Researcher: The target is acyl carrier protein from Mycoplasmatota, with this sequence: MKKLIYDKLRSFTNKSFKDDDDIYSIGIDSLDFVELITDVEEKYKIEITDEELLKVKTVKDVVDLIESKLQK

The starting nanobody, numbered sequentially along its chain, is: QVQLQESGGGLVQAGGSLRLSCAASGRTESIWKIGWFRQAPGKEREFVATIFWIFGNTYYTDSVKGRFTISRDNAKNTVYLQMNSLKPDDTAVYYCAASPSIRADYNRPSGYAYWGQGTQVTVSS

Structure prediction before any mutation:
Amino acid sequence: MKKLIYDKLRSFTNKSFKDDDDIYSIGIDSLDFVELITDVEEKYKIEITDEELLKVKTVKDVVDLIESKLQK
Amino acid sequence: QVQLQESGGGLVQAGGSLRLSCAASGRTESIWKIGWFRQAPGKEREFVATIFWIFGNTYYTDSVKGRFTISRDNAKNTVYLQMNSLKPDDTAVYYCAASPSIRADYNRPSGYAYWGQGTQVTVSS
């Protein structure tokens, strides 16, 4: 999962980033972020709410949120 | 839940500048984006500009690109619309709007749940 998310984020930005980086500062915009979330929701048939997304701050937070949805 | 108050409207000569403010209060922590719309008499409300609160990226309707700048002051929960090189066609009531959805359309009124009462901008020739 982490590799897939990192590969998708790298398609949006040329900046390097790691787990503890602020995801809002790695060079992606709101539409890139929505694309990532929507693609993951469709591929893995999960639902992530806008409220859950408000709690995301780091790159790791996105990975952890997605993985938490898959462990049902 | 969220209240929006516009200010800064008024009468200005063509070619002049004006800055609108939108102060947000209430449950502002739930807001993903804030935008400006405008409505001239007898016309539909049209998109002007939006800013995504956390990301900071902005979008503008074509007719205002290069002339208008949307910005935010996080400390004051306030969004600004700096309007330069104003034209008579910019005359309208300007509305501030906020959305708790990152996914709702940023350029349509239906994408926004909270609205201010509007501020009049009049550009004289």
């Amino acid at each position: 999962m982490k590799k897939l998310i990192y590969d998708k984020l790298r398609s949006f930005t040329n900046k390097s980033f790691k787990d503890d980086d602020d995801i809002y500062s790695i060079g992606i915009d709101s539409l890139d972020f929505v694309e990532l979330i929507t693609d993951v929701e469709e591929k893995y048939k999960i639902e992530i709410t806008d409220e859950e997304l408000l709690k995301v701050k780091t790159v790791k937070d996105v990975v952890d949120l997605i993985e938490s949805k898959l462990q049902k | 839940q969220v209240q929006l108050q516009e200010s800064g409207g008024g009468l200005v000569q063509a070619g002049g500048s004006l800055r609108l403010s939108c102060a947000a209060s209430g449950r502002t922590e739930s807001i993903w984006k804030i935008g400006w719309f405008r409505q001239a008499p007898g016309k539909e409300r049209e998109f002007v500009a939006t800013i995504f609160w956390i990301f900071g990226n902005t979008y503008y309707t074509d007719s205002v690109k290069g002339r208008f700048t949307i910005s935010r002051d996080n400390a004051k929960n306030t969004v600004y619309l700096q309007m330069n090189s104003l034209k008579p066609d910019d005359t309208a009531v300007y509305y501030c709007a906020a959305s708790p959805s990152i996914r709702a359309d940023y350029n349509r009124p239906s994408g926004y749940a909270y609205w201010g009462q509007g501020t009049q901008v009049t550009v004289s020739s």

Modeller: All structures and binding effects here are computed, not measured, and may be mistaken.

Researcher: The first candidate is S101→P, in the binder's CDR3. The serine hydrogen-bonds to the target's D50. What happens?

Modeller: The swap is predicted to impair binding severely, and the complex has no reliable pose. Proline has no hydroxyl to offer D50 and also restricts the backbone, so either the lost bond or a distorted loop could be responsible. The starting design stays as the baseline.

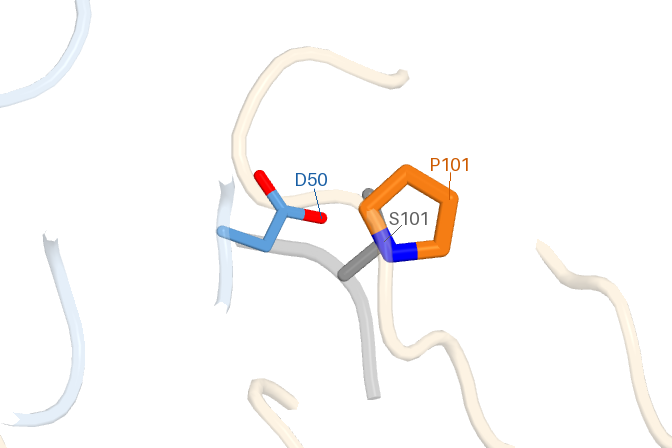
S101→P beside the target's D50, with the old side chain in gray, the new one in orange and target residues in blue. Here and below, any dashes link polar atoms that lie close in one sampled model; only those that persist from model to model count as bonds in the text.

Researcher: What about Y59→D in CDR2, where the tyrosine rests against the target's L31?

Modeller: It scores about level with the baseline and is not kept. The aspartate makes no consistent contact with the target, which suggests that the ring's packing against L31 contributes little.

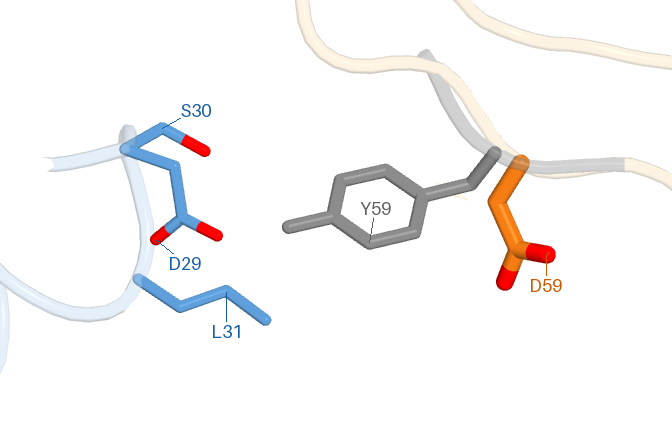
Y59→D with the target's D29, S30 and L31.

Researcher: In CDR1, the binder's E29 only grazes the target's L54. How does E29→D fare?

Modeller: Predicted binding is essentially unchanged, so the glutamate stays. Aspartate keeps the charge on a shorter side chain and still just brushes L54, probably too far out on the rim for length to matter.

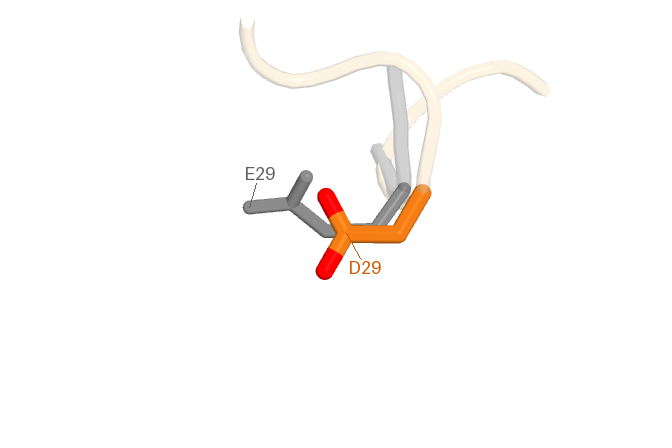
E29→D, with no target residue near enough to be drawn.

Researcher: Next is F55→N in CDR2. The phenylalanine lies against the target's Y24, I28, D29, S30 and F33.

Modeller: That is a large predicted loss, and the binder cannot be placed with confidence. The ring covers a patch with aromatic and aliphatic side chains, and a small polar amide is probably unable to fill that space or shield it from water. F55 is retained.

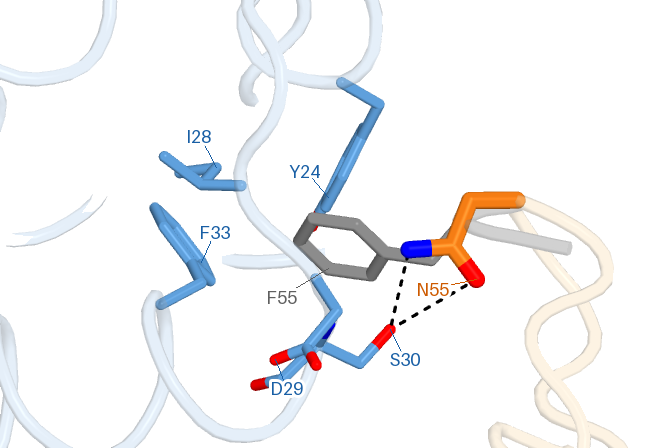
F55→N with the target's Y24, I28, D29, S30 and F33.

Researcher: Back at the tyrosine that leans on the target's L31, what does Y59→N do?

Modeller: It makes no real difference to the prediction, and the baseline stands. Like aspartate, asparagine forms no lasting contact. With both a charged and a neutral replacement tolerated, this position appears to bear little of the load.

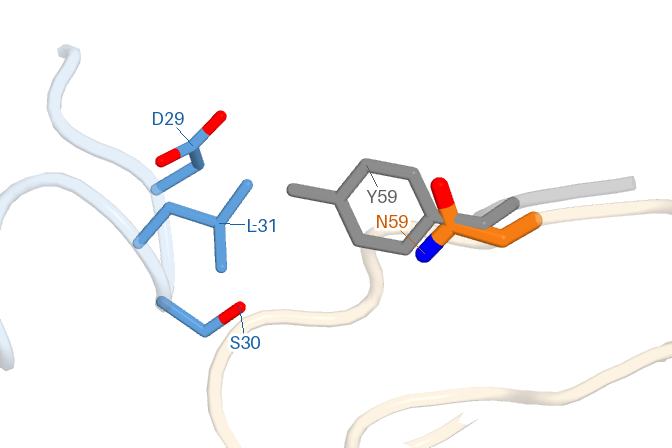
Y59→N with the target's D29, S30 and L31.

Researcher: Take R103→P in CDR3. On the target, the arginine packs against V34, forms salt bridges with E41 and D50, and hydrogen-bonds to the backbone of I48.

Modeller: This candidate is expected to be a much weaker binder and is dropped. No dependable pose emerges, so the cause is uncertain. Proline has neither the reach to cover that surface nor a donor for the I48 backbone, and it may also bend CDR3 out of shape.

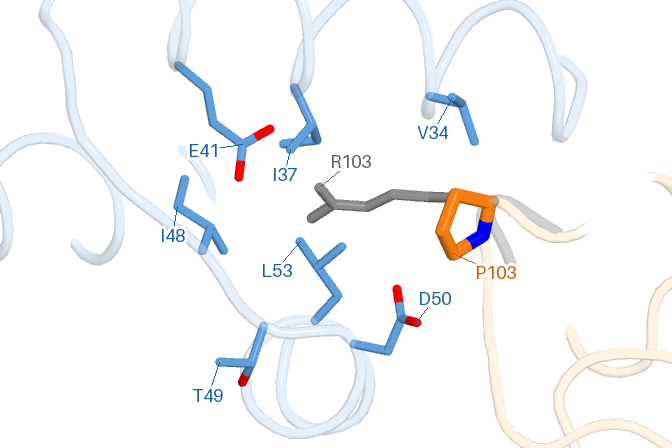
R103→P, overlaid on the earlier design's pose, with the target's V34, I37, E41, I48, T49, D50 and L53.

Researcher: And F52→G in CDR2, where the ring sits against the target's S30?

Modeller: It scores below the baseline, with no trustworthy pose, and is set aside. Glycine removes the whole side chain and gives the backbone extra freedom, which might loosen CDR2. This swap alone cannot show whether the ring itself is needed.

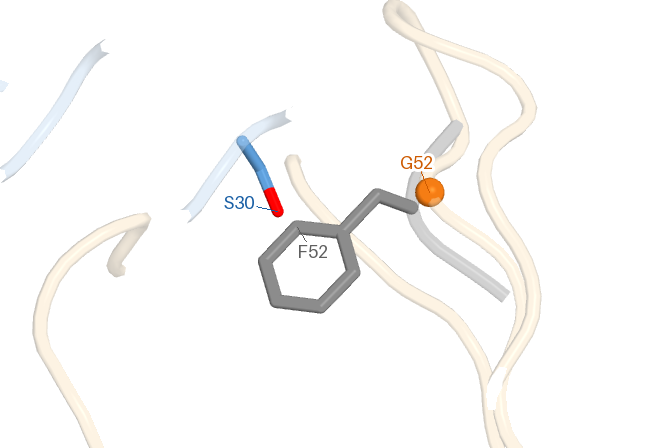
F52→G beside the target's S30.

Researcher: How about E29→Q, at the binder glutamate that skims the target's L54?

Modeller: Neither a gain nor a loss is predicted, so nothing is carried forward. Glutamine has the same faint contact with L54. Removing the charge seems to matter as little as shortening the side chain.

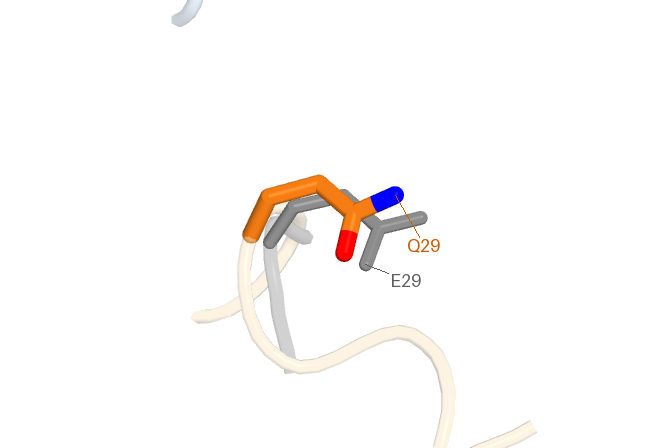
E29→Q, with no target residue within drawing range.

Researcher: In CDR3, P100 hardly reaches the target's D50. What comes of P100→F?

Modeller: The candidate scores about the same as the baseline, which remains the starting design. The phenylalanine is just as marginal to D50, so its ring apparently finds little to pack against. The backbone of the binder's I102 gains a hydrogen bond to D50, but without a net predicted benefit.

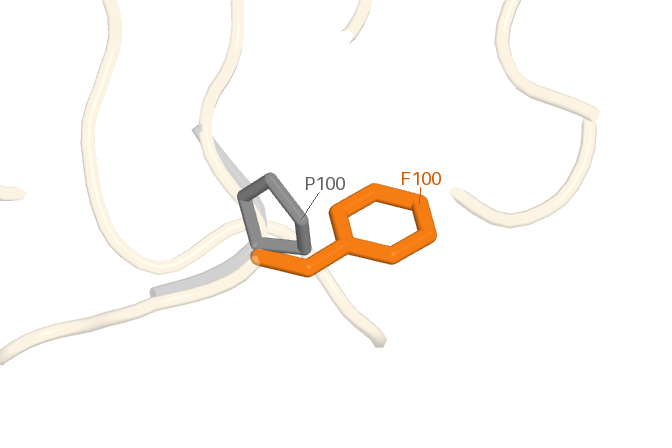
P100→F, with no target residue close enough to show.

Researcher: Consider I54→Y in CDR2. The isoleucine packs against the target's Y24.

Modeller: This is predicted to improve binding, and it becomes the baseline. The tyrosine keeps the contact with Y24 and also reaches the target's L54, while the binder's I102 now meets the target's S30. A longer side chain spanning Y24 and L54 plausibly helps, though the ring and its hydroxyl arrive together, so their roles are not separated here.

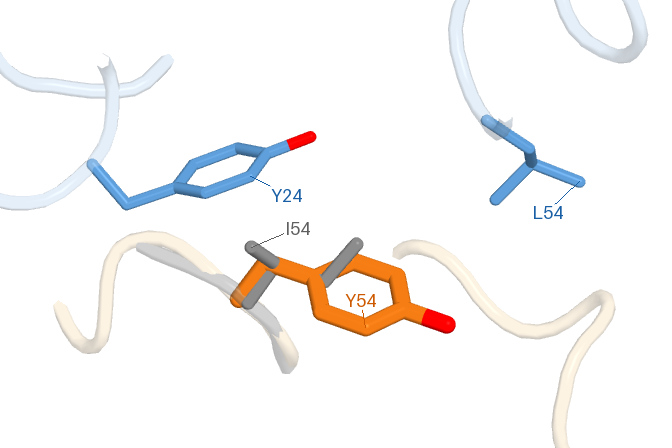
I54→Y with the target's Y24 and L54.

Researcher: On that baseline comes R103→Y. The arginine still touches the target's V34, pairs with E41 and D50, and bonds to the I48 backbone.

Modeller: The result is a predicted gain, and Y103 is carried forward with Y54. The salt bridges and this residue's V34 contact go, but the tyrosine keeps a hydrogen bond to the I48 backbone and packs against the target's I37, T38, D50 and L53. Elsewhere on the binder, W32 now packs against D50, and I102 gains a backbone hydrogen bond to D50 while losing touch with S30. Salt bridges near solvent often yield little because the charges must shed water, so broader packing probably outweighs them. Unlike proline, tyrosine offers both reach and a hydrogen-bond donor.

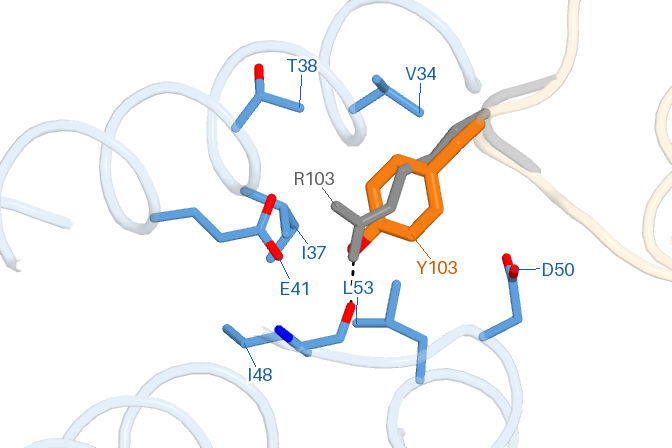
R103→Y with the target's V34, I37, T38, E41, I48, D50 and L53.

Researcher: What about F52→A, again replacing the ring that lies against the target's S30?

Modeller: It is predicted to bind more tightly and joins Y54 and Y103 in the baseline. Alanine scarcely touches S30, so no new contact explains the gain. Perhaps it relieves crowding while holding the backbone more firmly than glycine would. The glycine candidate lacked the two new tyrosines, however, so the comparison is imperfect.

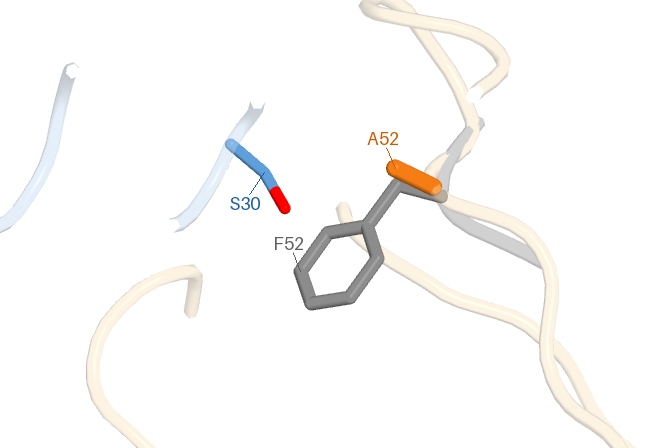
F52→A beside the target's S30.

Researcher: Now S101→D, at the serine that hydrogen-bonds to the target's D50.

Modeller: It scores far below the baseline, no convincing pose is found, and the serine stays. Aspartate would replace a hydrogen-bond donor with a negative charge facing another negative charge, which probably costs both the bond and some repulsion.

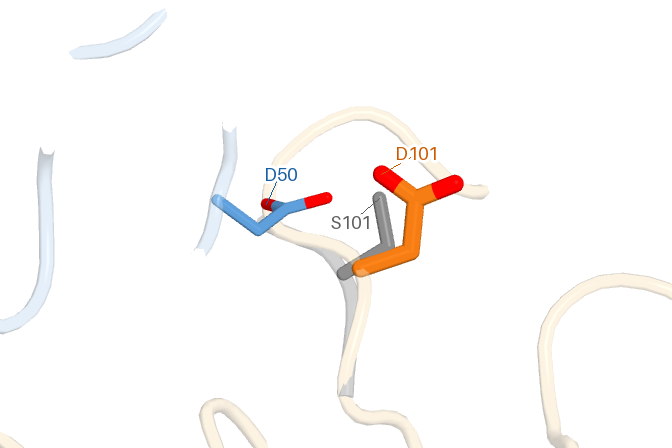
S101→D, overlaid on the earlier design's pose, beside the target's D50.

Researcher: And S101→K, putting a positive charge in place of that hydroxyl next to the target's D50?

Modeller: A large loss is predicted here too, again without a reliable pose, so it is discarded. Lysine could in principle pair with D50, but it may be too long for a gap that serine spans. Opposite charge alone does not seem sufficient.

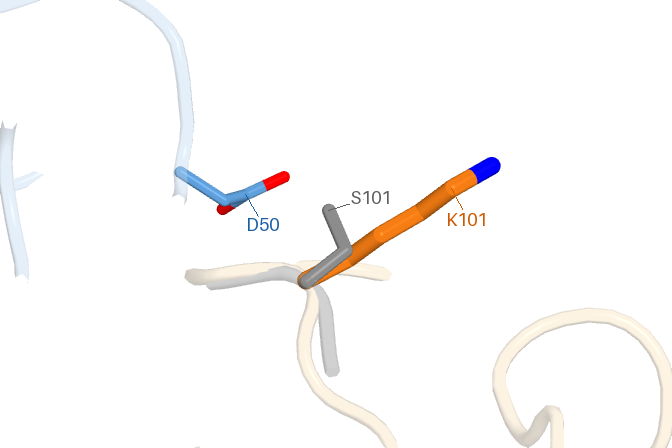
S101→K, overlaid on the earlier design's pose, beside the target's D50.

Researcher: The binder's Y54 packs against the target's Y24 and L54. How does Y54→F compare?

Modeller: It is predicted to bind more weakly, so tyrosine is kept. Phenylalanine touches the same target residues, and the contacts do not account for the difference. The swap removes only the hydroxyl, which suggests that this group helps, although it shows no hydrogen bond to the target.

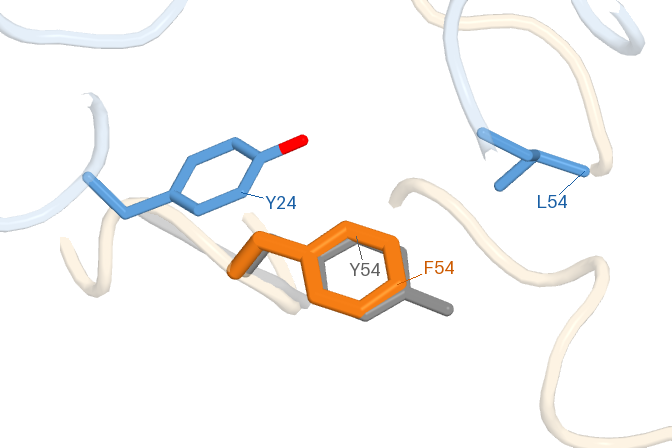
Y54→F with the target's Y24 and L54.

Researcher: Then there is N57→D in CDR2. In the baseline, the asparagine packs against the target's D29 and hydrogen-bonds to both the side chain and the backbone of S30.

Modeller: This candidate is expected to be a stronger binder and becomes the baseline. Aspartate preserves those hydrogen bonds and the D29 contact, and adds packing against S30. It also brings a negative charge close to the target's D29, which would normally be unfavorable. A carboxylate is a stronger hydrogen-bond acceptor than an amide, so firmer bonds to S30 may outweigh the repulsion.

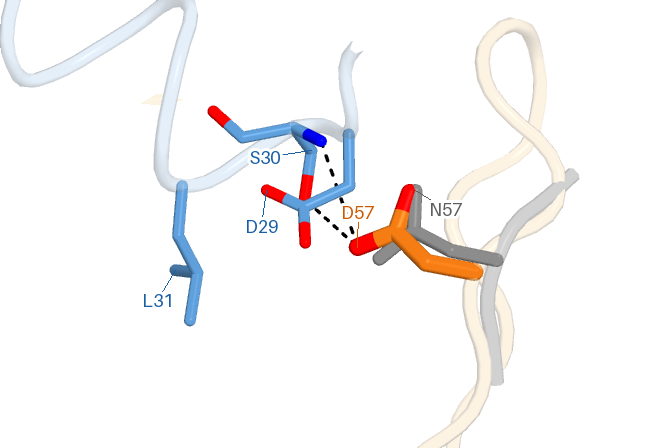
N57→D with the target's D29, S30 and L31.

Researcher: With D57 in place, S101 still hydrogen-bonds to the target's D50. What does S101→Q give?

Modeller: It is predicted to impair binding and is not adopted. Glutamine makes only glancing contact with D50, and the hydrogen bond is gone. Its amide can donate such a bond, but the longer side chain probably puts it in the wrong place.

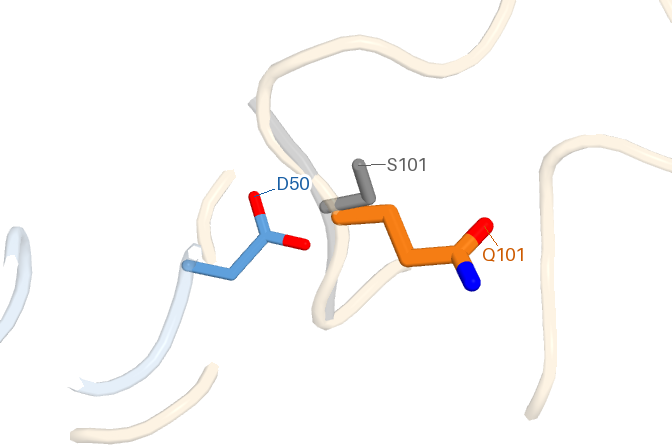
S101→Q beside the target's D50.

Researcher: And S101→G, removing the side chain that bonds to the target's D50?

Modeller: That scores far below the baseline, which keeps its serine. Glycine hardly touches D50, and a new hydrogen bond from the binder's Y103 to the target's E41 does not compensate. Being small is apparently not enough: the hydroxyl is lost, and the loop may become too flexible.

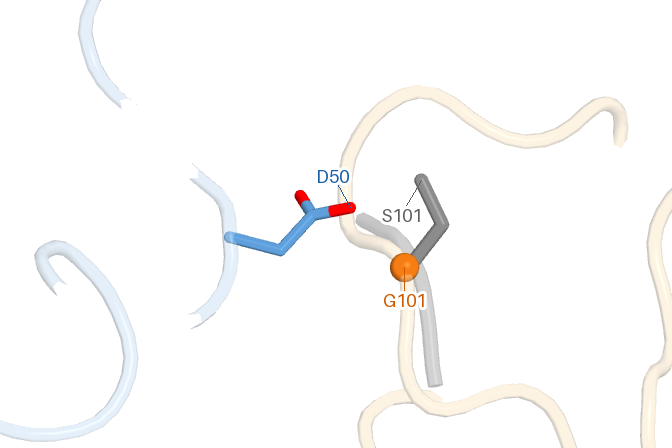
S101→G beside the target's D50.

Researcher: Which design comes out best overall?

Modeller: The one carrying F52→A + I54→Y + N57→D + R103→Y. It is predicted to bind far more tightly than the starting design, and its modelled interface is confident. Its sequence is: QVQLQESGGGLVQAGGSLRLSCAASGRTESIWKIGWFRQAPGKEREFVATIAWYFGDTYYTDSVKGRFTISRDNAKNTVYLQMNSLKPDDTAVYYCAASPSIYADYNRPSGYAYWGQGTQVTVSS

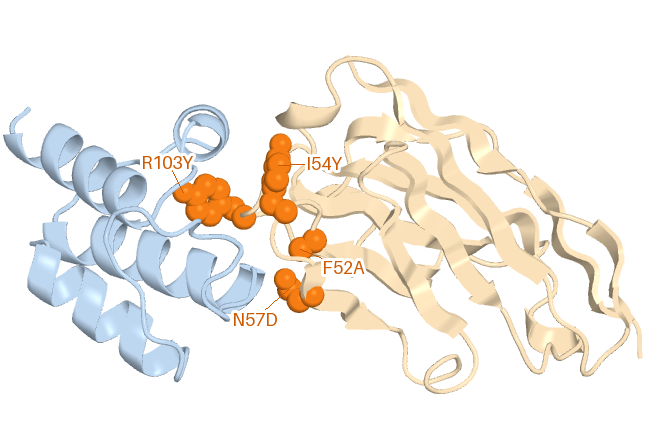
The whole final complex, with the target in pale blue, the binder in pale orange and the side chains that differ from the start as orange spheres.

Researcher: So what does this target want from a binder?

Modeller: The predictions favor aromatic packing combined with well-placed hydrogen bonds. In CDR2, they favor F55 over the target patch that includes Y24, I28 and F33, and tyrosine at binder position 54, ahead of isoleucine or phenylalanine, spanning the target's Y24 and L54. Aspartate at position 57 suits the target's S30 despite the nearby D29, and alanine is preferred at position 52.

In CDR3, they favor serine at position 101, whose short reach and hydroxyl appear matched to the target's D50. At position 103, a tyrosine that packs against the target's I37, T38, D50 and L53 and bonds to the I48 backbone is preferred to a salt-bridging arginine. The binder's W32 covers the target's D50, L53 and L54, and its I102 meets F33 and V34, though neither is tested by a swap. Binder positions 29, 59 and 100 tolerate the changes tried.

The predictions argue against proline, aspartate, lysine, glutamine or glycine at binder position 101, proline at 103, asparagine at 55 and glycine at 52. They also caution against choosing by charge alone: on this acidic surface, fit and hydrogen-bond geometry appear to count for more.